# Side-chain substitutions in a minibinder against Armadillo repeat-containing protein 5

## Starting design

The starting design is a 90-residue helical minibinder, modelled against a largely helical surface of Armadillo repeat-containing protein 5 from Archelosauria.

Target sequence: MAAAAGGSCPAESLGYCLAQLRGGAEPALGRALLALRTRHIKQPGGIERFRARGGLGPLLGLLAGALRPRRTLDLALSILGNCCTEGGSRAQVRELGGIPSLGE

Starting binder sequence: MSESIKEYLFQIKQYEKYAMPLLEKSLSKDVFNDFSINILDILFSIPERVVEESDDDDEDDEEEIERILKNMVKVYGAFIEDLMEYAKEQ

Modelled complex:
């Protein structure tokens, strides 16, 4: 019954982290990346949910962007590296790189 | 620079020197060029920018740079493996 913000802060929810990834600024962006790496990506099915919610595109955008504190690069590359252990994520990155999917 | 940073940079250079020509040969020219433009050029720019931006006087930067380069080696390896598997499915 007490599923209030105290046990799972809304600022650390997957939805919040994805929003920060798409348009957030420091320091909220850094906190969101940390939560993604330490909590969301490591959960069973976490990589798949992150990919399904469209997280890979904005993640790659952070690597291409002009503002790249080293902490942010560290976290973004760590998240990407964890995602790359999962075949669906590798395929999605390939597609984002312009390579068409085999079979649709 | 620490020996670990030099080793990771060397490994990234080995990917560029040996793995990329193999992939270019194994994939169609259009497929390889698209992936290079959209993904690899971004990734290849990071090690140089990270090392170039390091302060000559700040030793704490080395641990951060080392972690970044270590993760880049992991990412490059995964992408090389994925592209080789993609080429086999053609």

Binder helix 4 supplies most of the interface. Its Ile68, Met72, Val75 and Phe79 follow a hydrophobic strip formed by target Leu73, Leu77, Leu80, Cys84 and Val93. At one end, binder Asp61 and Arg67 form salt bridges with target Arg70 and Asp74, respectively. At the other, binder Asp82 pairs with target Arg90 and Arg94. Alongside, helix 3 covers target Leu63, Ala64 and Gly97.

All structures and binding effects described here are computed and would need testing by experiment. Each trial modifies the current lead, initially the starting design, and is compared with it.

## Trial 1: I65Q

I65Q is predicted to weaken binding greatly. Binder Ile65, in helix 4, only grazes target Arg70, yet the glutamine variant has no reliable placement on the target. So marginal a contact does not explain the effect, although isoleucine may support the binder's own packing. Ile65 is retained.

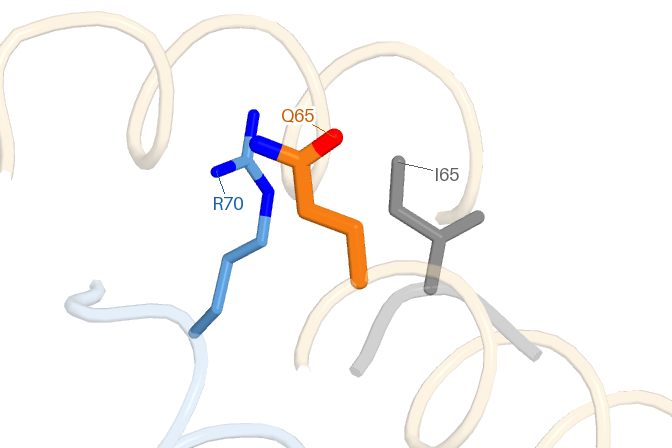
I65Q is overlaid on the earlier pose near target Arg70, with the old side chain in gray, the new one in orange and target residues in blue. Only one of the repeated predictions is pictured each time, with dashes for its possible hydrogen bonds; the description keeps to bonds found in a majority of the models.

## Trial 2: R49K+R67K+A78T

Together, R49K+R67K+A78T are predicted to weaken binding sharply. In the current lead, Arg67 pairs with target Asp74, while Arg49 in helix 3 and Ala78 in helix 4 make only glancing contacts. The variant cannot be positioned with confidence and is dropped. Lysine keeps the charge but lacks arginine's broad hydrogen-bonding group, and threonine suits helices less well than alanine, so either kind of change could contribute.

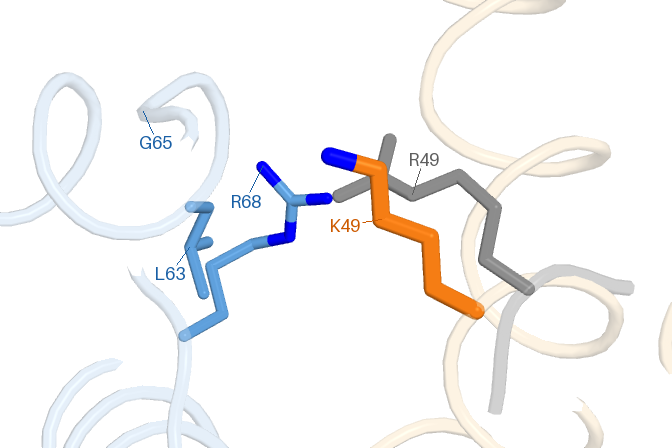
R49K is shown on the earlier pose with target Leu63, Gly65 and Arg68.

## Trial 3: I39T+L43Y+A78Q

Much weaker binding is predicted for I39T+L43Y+A78Q. Binder Ile39, in helix 3, rests against target Val93 and Gly97, whereas Leu43 and Ala78 hardly reach the target. All three substitutions put polar groups in place of hydrocarbon, which may be costly near a hydrophobic surface. No dependable bound arrangement emerges, and the current lead stands.

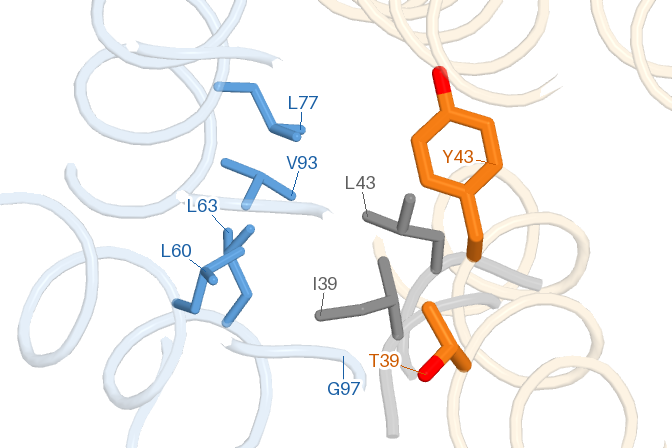
I39T and L43Y are overlaid on the earlier pose among target Leu60, Leu63, Leu77, Val93 and Gly97.

## Trial 4: I46S+R67Q+D82N

I46S+R67Q+D82N is predicted to weaken binding severely. Serine removes most of the helix 3 side chain that meets target Leu63. The other substitutions neutralize the binder's partners for target Asp74, Arg90 and Arg94. Losing packing and charge pairing together plausibly explains why the variant has no well-defined pose. It is discarded.

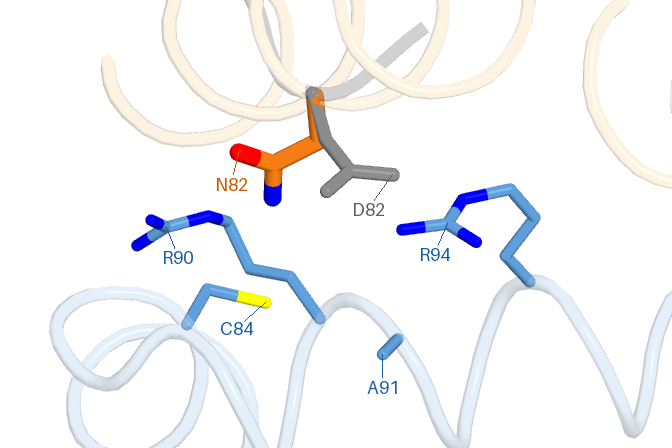
D82N appears on the earlier pose beside target Cys84, Arg90, Ala91 and Arg94.

## Trial 5: V75I

V75I is predicted to strengthen binding. Binder Val75, in helix 4, touches target Leu80, and isoleucine keeps that contact while also reaching target Gly81. Glycine leaves room on a helix surface, which the extra carbon probably helps fill. Elsewhere, binder Ile65 settles against target Arg70, while Phe35, Leu83 and Tyr86 lose contacts with target Ile99, Arg94 and Leu102, respectively. The variant becomes the current lead.

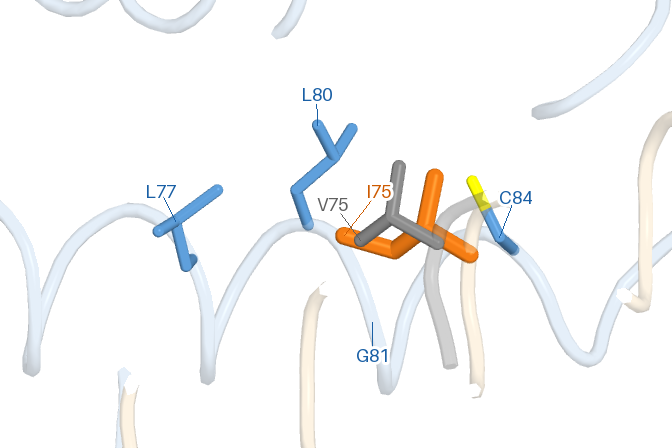
V75I is shown with target Leu77, Leu80, Gly81 and Cys84.

## Trial 6: N38D+E53A+K74Q

Predicted binding weakens markedly with N38D+E53A+K74Q. Beforehand, binder Asn38 hydrogen-bonds to the backbone of target Gly97, Glu53 contacts target Leu67 and Arg70, and Lys74 lies against target Gly81. Aspartate cannot donate a side-chain hydrogen bond as asparagine does, and alanine offers less packing surface than glutamate. These are only possible causes, since the variant's position is uncertain. None of the substitutions is kept.

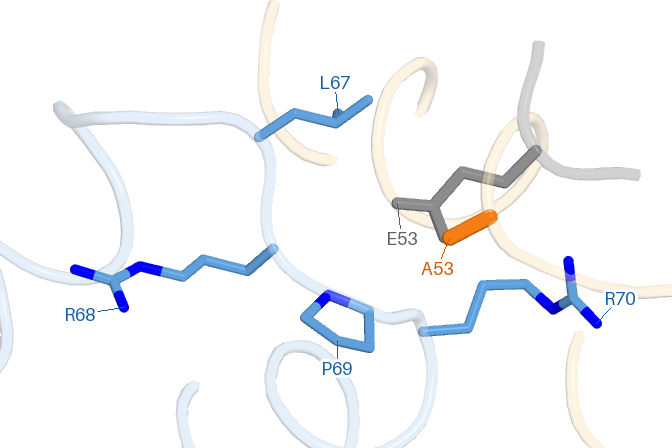
E53A is overlaid on the earlier pose near target Leu67, Arg68, Pro69 and Arg70.

## Trial 7: L43F+N71D+F79Y

L43F+N71D+F79Y is predicted to weaken binding greatly. Binder Asn71 sits on target Leu77 and Ser78, where aspartate might be repelled by nearby target Asp74. Binder Phe79 fits against target Cys84, Arg90 and Val93, a site that may not accommodate a hydroxyl. Phenylalanine also adds bulk at binder position 43. The variant yields no trustworthy pose to distinguish these possibilities and is set aside.

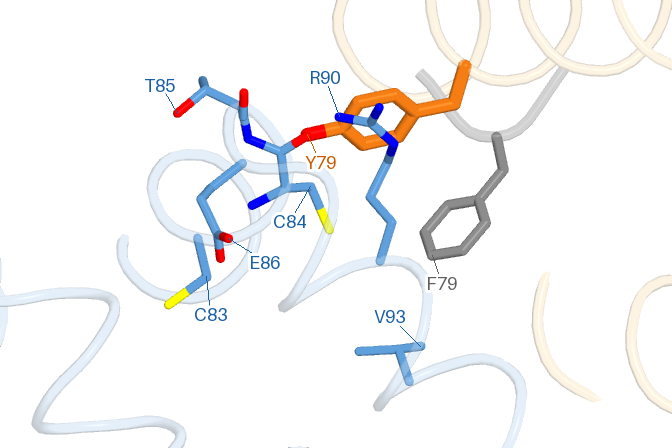
F79Y is placed on the earlier pose, with target residues including Cys84, Thr85, Arg90 and Val93.

## Trial 8: S54T+D61N+I68R

For S54T+D61N+I68R, the prediction is far weaker binding. Binder Ile68 nestles among target Arg70, Leu73, Asp74 and Leu77, and Asp61 forms a salt bridge with target Arg70, which the binder's loop residue Ser54 just brushes. Removing the negative charge and introducing a positive one beside this arginine probably disfavors the site, as would losing isoleucine's compact packing. The variant's placement is unresolved, and the current lead is unchanged.

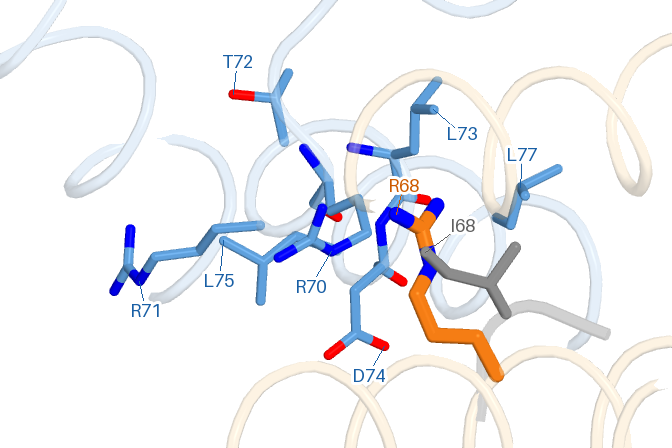
I68R is overlaid on the earlier pose, with target residues including Arg70, Leu73, Asp74 and Leu77.

## Trial 9: S36N+R49T+E53N

Together, S36N+R49T+E53N are predicted to strengthen binding. Binder Ser36, in the loop before helix 3, has no stable target contact, whereas the longer asparagine hydrogen-bonds to the backbone of target Arg94. Binder positions 49 and 53 both release target Leu67, although Asn53 preserves a backbone hydrogen bond to target Arg70. Binder Ile46 also gains contact with target Leu73. The new hydrogen bond is a plausible contributor, but no substitution is tested alone. All three enter the current lead.

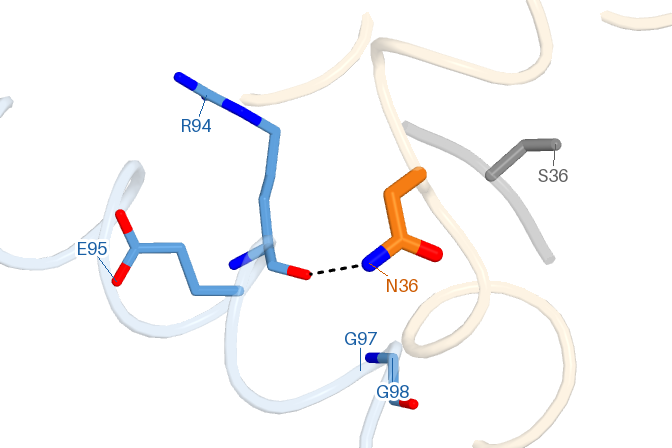
S36N is shown near target Arg94, Glu95, Gly97 and Gly98, with the old binder overlaid on the new pose.

## Trial 10: I75V

The reversion I75V is predicted to weaken binding sharply. Binder Ile75 spans target Leu80 and Gly81, and shortening it leaves no reliable bound pose. This agrees with trial 5 in favoring the larger side chain. The contacts do not fully explain the size of the loss, because the starting design accommodates valine. Ile75 stays.

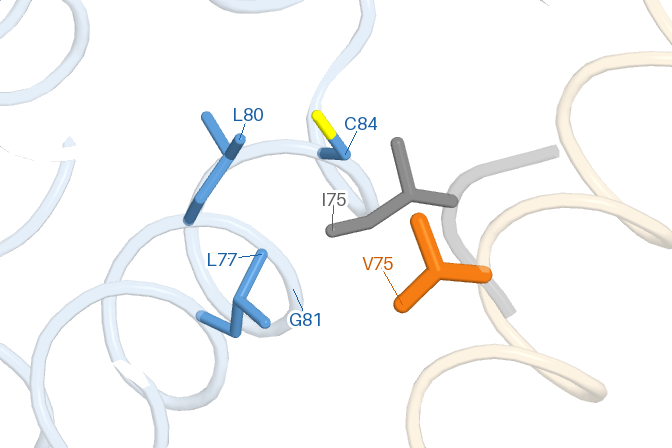
I75V appears on the earlier pose with target Leu77, Leu80, Gly81 and Cys84.

## Trial 11: G77S

Weaker binding is predicted for G77S. Neither glycine nor serine at this helix 4 position makes a lasting target contact. Nevertheless, binder Ile46 loses target Leu73, and Asn53 loses its backbone hydrogen bond to target Arg70. The effect is presumably indirect, perhaps through a shift in how the binder's helices fit together. Gly77 is retained.

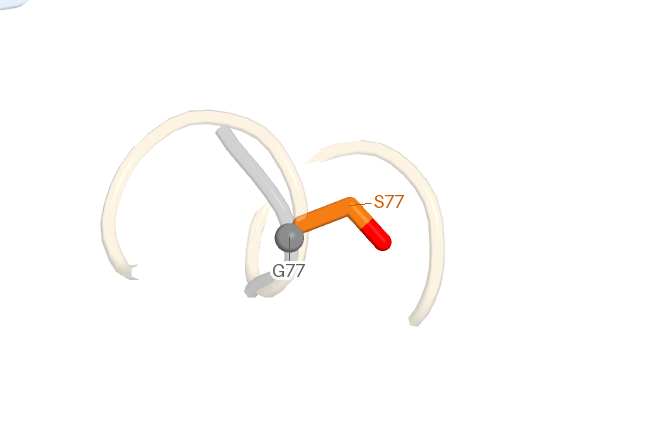
G77S is shown with no target residue close enough to be drawn.

## Trial 12: N71H

N71H is predicted to weaken binding greatly. Histidine preserves asparagine's contacts with target Leu77 and Ser78 and adds a hydrogen bond to target Asp74. Binder Thr49 and Glu64 also gain contacts, but Asn36 loses its bond to the backbone of target Arg94 and Ile46 leaves target Leu73. The larger ring may improve local contact at the expense of the wider fit. The current lead keeps Asn71.

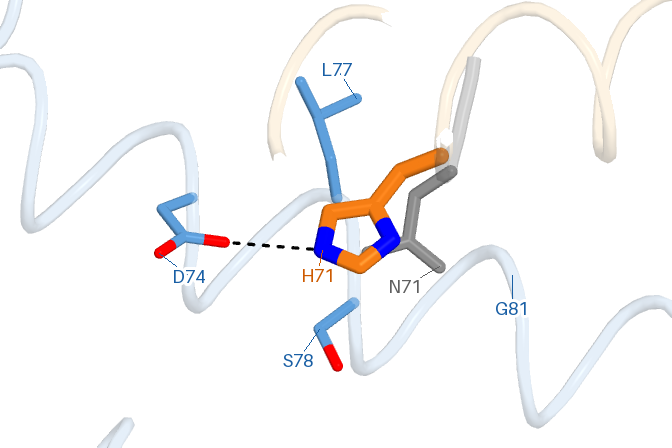
N71H is shown beside target Asp74, Leu77, Ser78 and Gly81.

## Trial 13: I42F+M72I+A78L

Predicted binding strengthens with I42F+M72I+A78L. In helix 3 of the current lead, Ile42 touches only target Ala64, whereas phenylalanine extends across target Leu60, Leu63 and Ala64. In helix 4, Ile72 maintains methionine's contact with target Leu77, and Leu78 rests against target Cys84, which alanine scarcely reaches.

Binder Ile39, Ile46 and Lys74 give up packing against target Leu60, Leu73 and Gly81, respectively. The added hydrophobic coverage appears to outweigh these losses, although each substitution's share is unknown. This variant becomes the current lead.

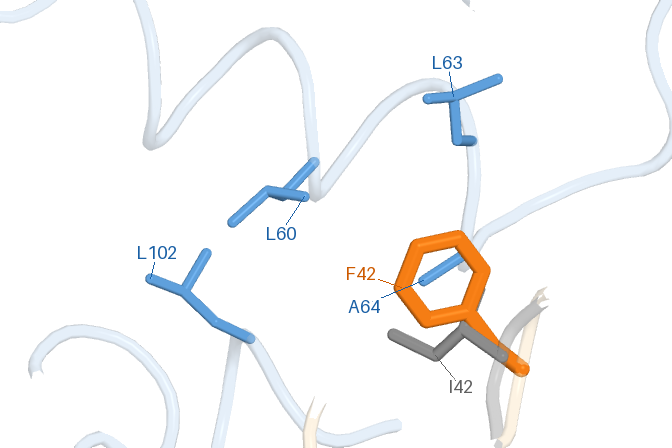
I42F is shown with target Leu60, Leu63, Ala64 and Leu102.

## Trial 14: N71H

Applied to the updated current lead, N71H is predicted to weaken binding. Binder Asn71 now hydrogen-bonds to target Ser78. Histidine exchanges this for a bond to target Asp74 and lies against target Asp74, Leu77 and Ser78. Binder Lys74 regains packing on target Gly81, and close approaches between like charges disappear, so the contacts do not readily explain the loss. Both histidine trials suggest that the smaller amide fits better, and Asn71 remains.

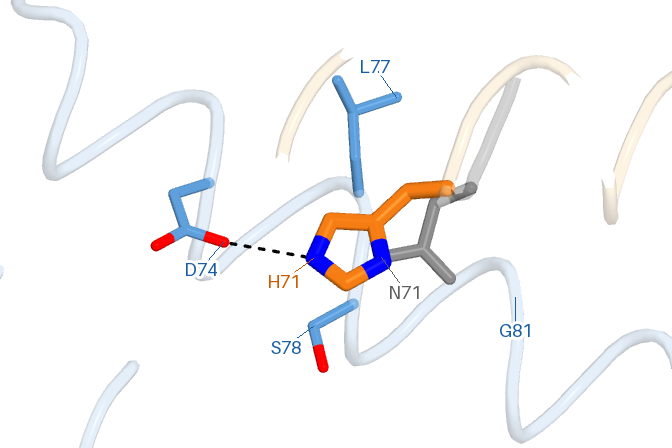
N71H is drawn with target Asp74, Leu77, Ser78 and Gly81.

## Trial 15: L27P+F35S+E64R

L27P+F35S+E64R is predicted to weaken binding markedly. Binder Arg64 replaces a like-charge approach to target Asp74 with a salt bridge, but brings its own charge close to target Arg71. Binder Ser35 still contacts target Arg94 without the aromatic ring, and loop position 27 has no stable target contact before or after.

Despite some new packing elsewhere, binder Asn36 and Asn71 lose their hydrogen bonds to the target, and Phe42 loses target Leu60. These scattered changes suggest a shifted fit, possibly involving proline's constraint on the loop. The variant is dropped.

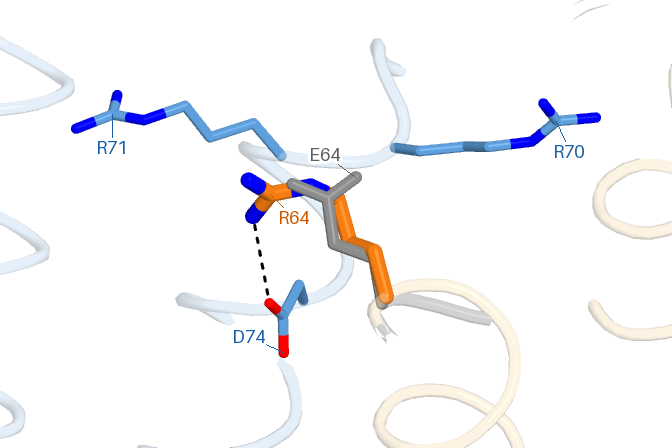
E64R is shown beside target Arg70, Arg71 and Asp74.

## Trial 16: F35Y+I65A+R67H

Much weaker binding is predicted for F35Y+I65A+R67H. Binder Tyr35 touches target Arg94 and Glu95 but lacks Phe35's backbone hydrogen bond. Binder Ala65 hardly reaches target Arg70, and His67 trades the salt bridge with target Asp74 for a hydrogen bond.

Binder Ser54 and Asp61 gain hydrogen bonds to target Arg70, while Asn36, Ile39 and Phe42 lose contacts with target Arg94, Gly97 and Leu60, respectively. Reduced packing and charge pairing probably act together. The current lead stands.

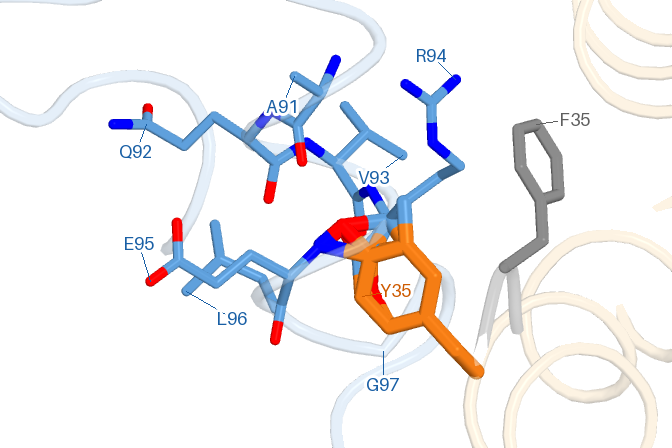
F35Y is shown near target residues including Arg94 and Glu95, with the old binder overlaid on the new pose.

## Final design

The best design carries S36N+I42F+R49T+E53N+M72I+V75I+A78L. It is predicted to bind much more strongly than the starting design, and its interface is modelled with confidence.

Final binder sequence: MSESIKEYLFQIKQYEKYAMPLLEKSLSKDVFNDFNINILDFLFSIPETVVENSDDDDEDDEEEIERILKNIVKIYGLFIEDLMEYAKEQ

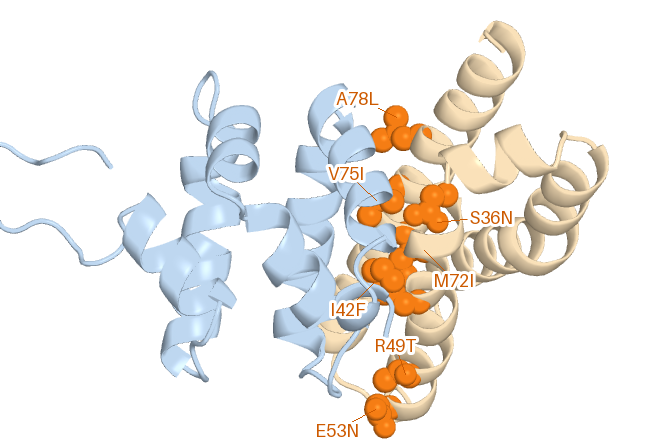
The final complex shows the target in pale blue and the binder in pale orange, with side chains that differ from the start as orange spheres.

## What the predictions favor

The predictions favor a hydrophobic face on binder helix 4, with Ile68, Ile72, Ile75, Leu78 and Phe79 covering the target strip from Leu73 to Cys84 and on to Val93. Isoleucine over valine at position 75 has the clearest support, being tested alone in both directions. On helix 3, Ile39 meets target Gly97 and aromatic Phe42 covers target Leu60, Leu63 and Ala64.

Around this core, the favored design pairs binder Asp61 with target Arg70, Arg67 with target Asp74, and Asp82 with target Arg90. Small amides supply hydrogen bonds, from binder Asn71 to target Ser78 and from Asn36 to the backbone of target Arg94. Support for the salt bridges and for Asn36, Phe42, Ile72 and Leu78 comes only from combined substitutions.

Single substitutions argue against glutamine at binder position 65, histidine at 71 and serine at 77. Combinations that make the hydrophobic face more polar or remove its flanking salt bridges are also disfavored. An added hydrogen bond or salt bridge does not by itself ensure stronger predicted binding, so each local gain needs weighing against the fit of the whole interface.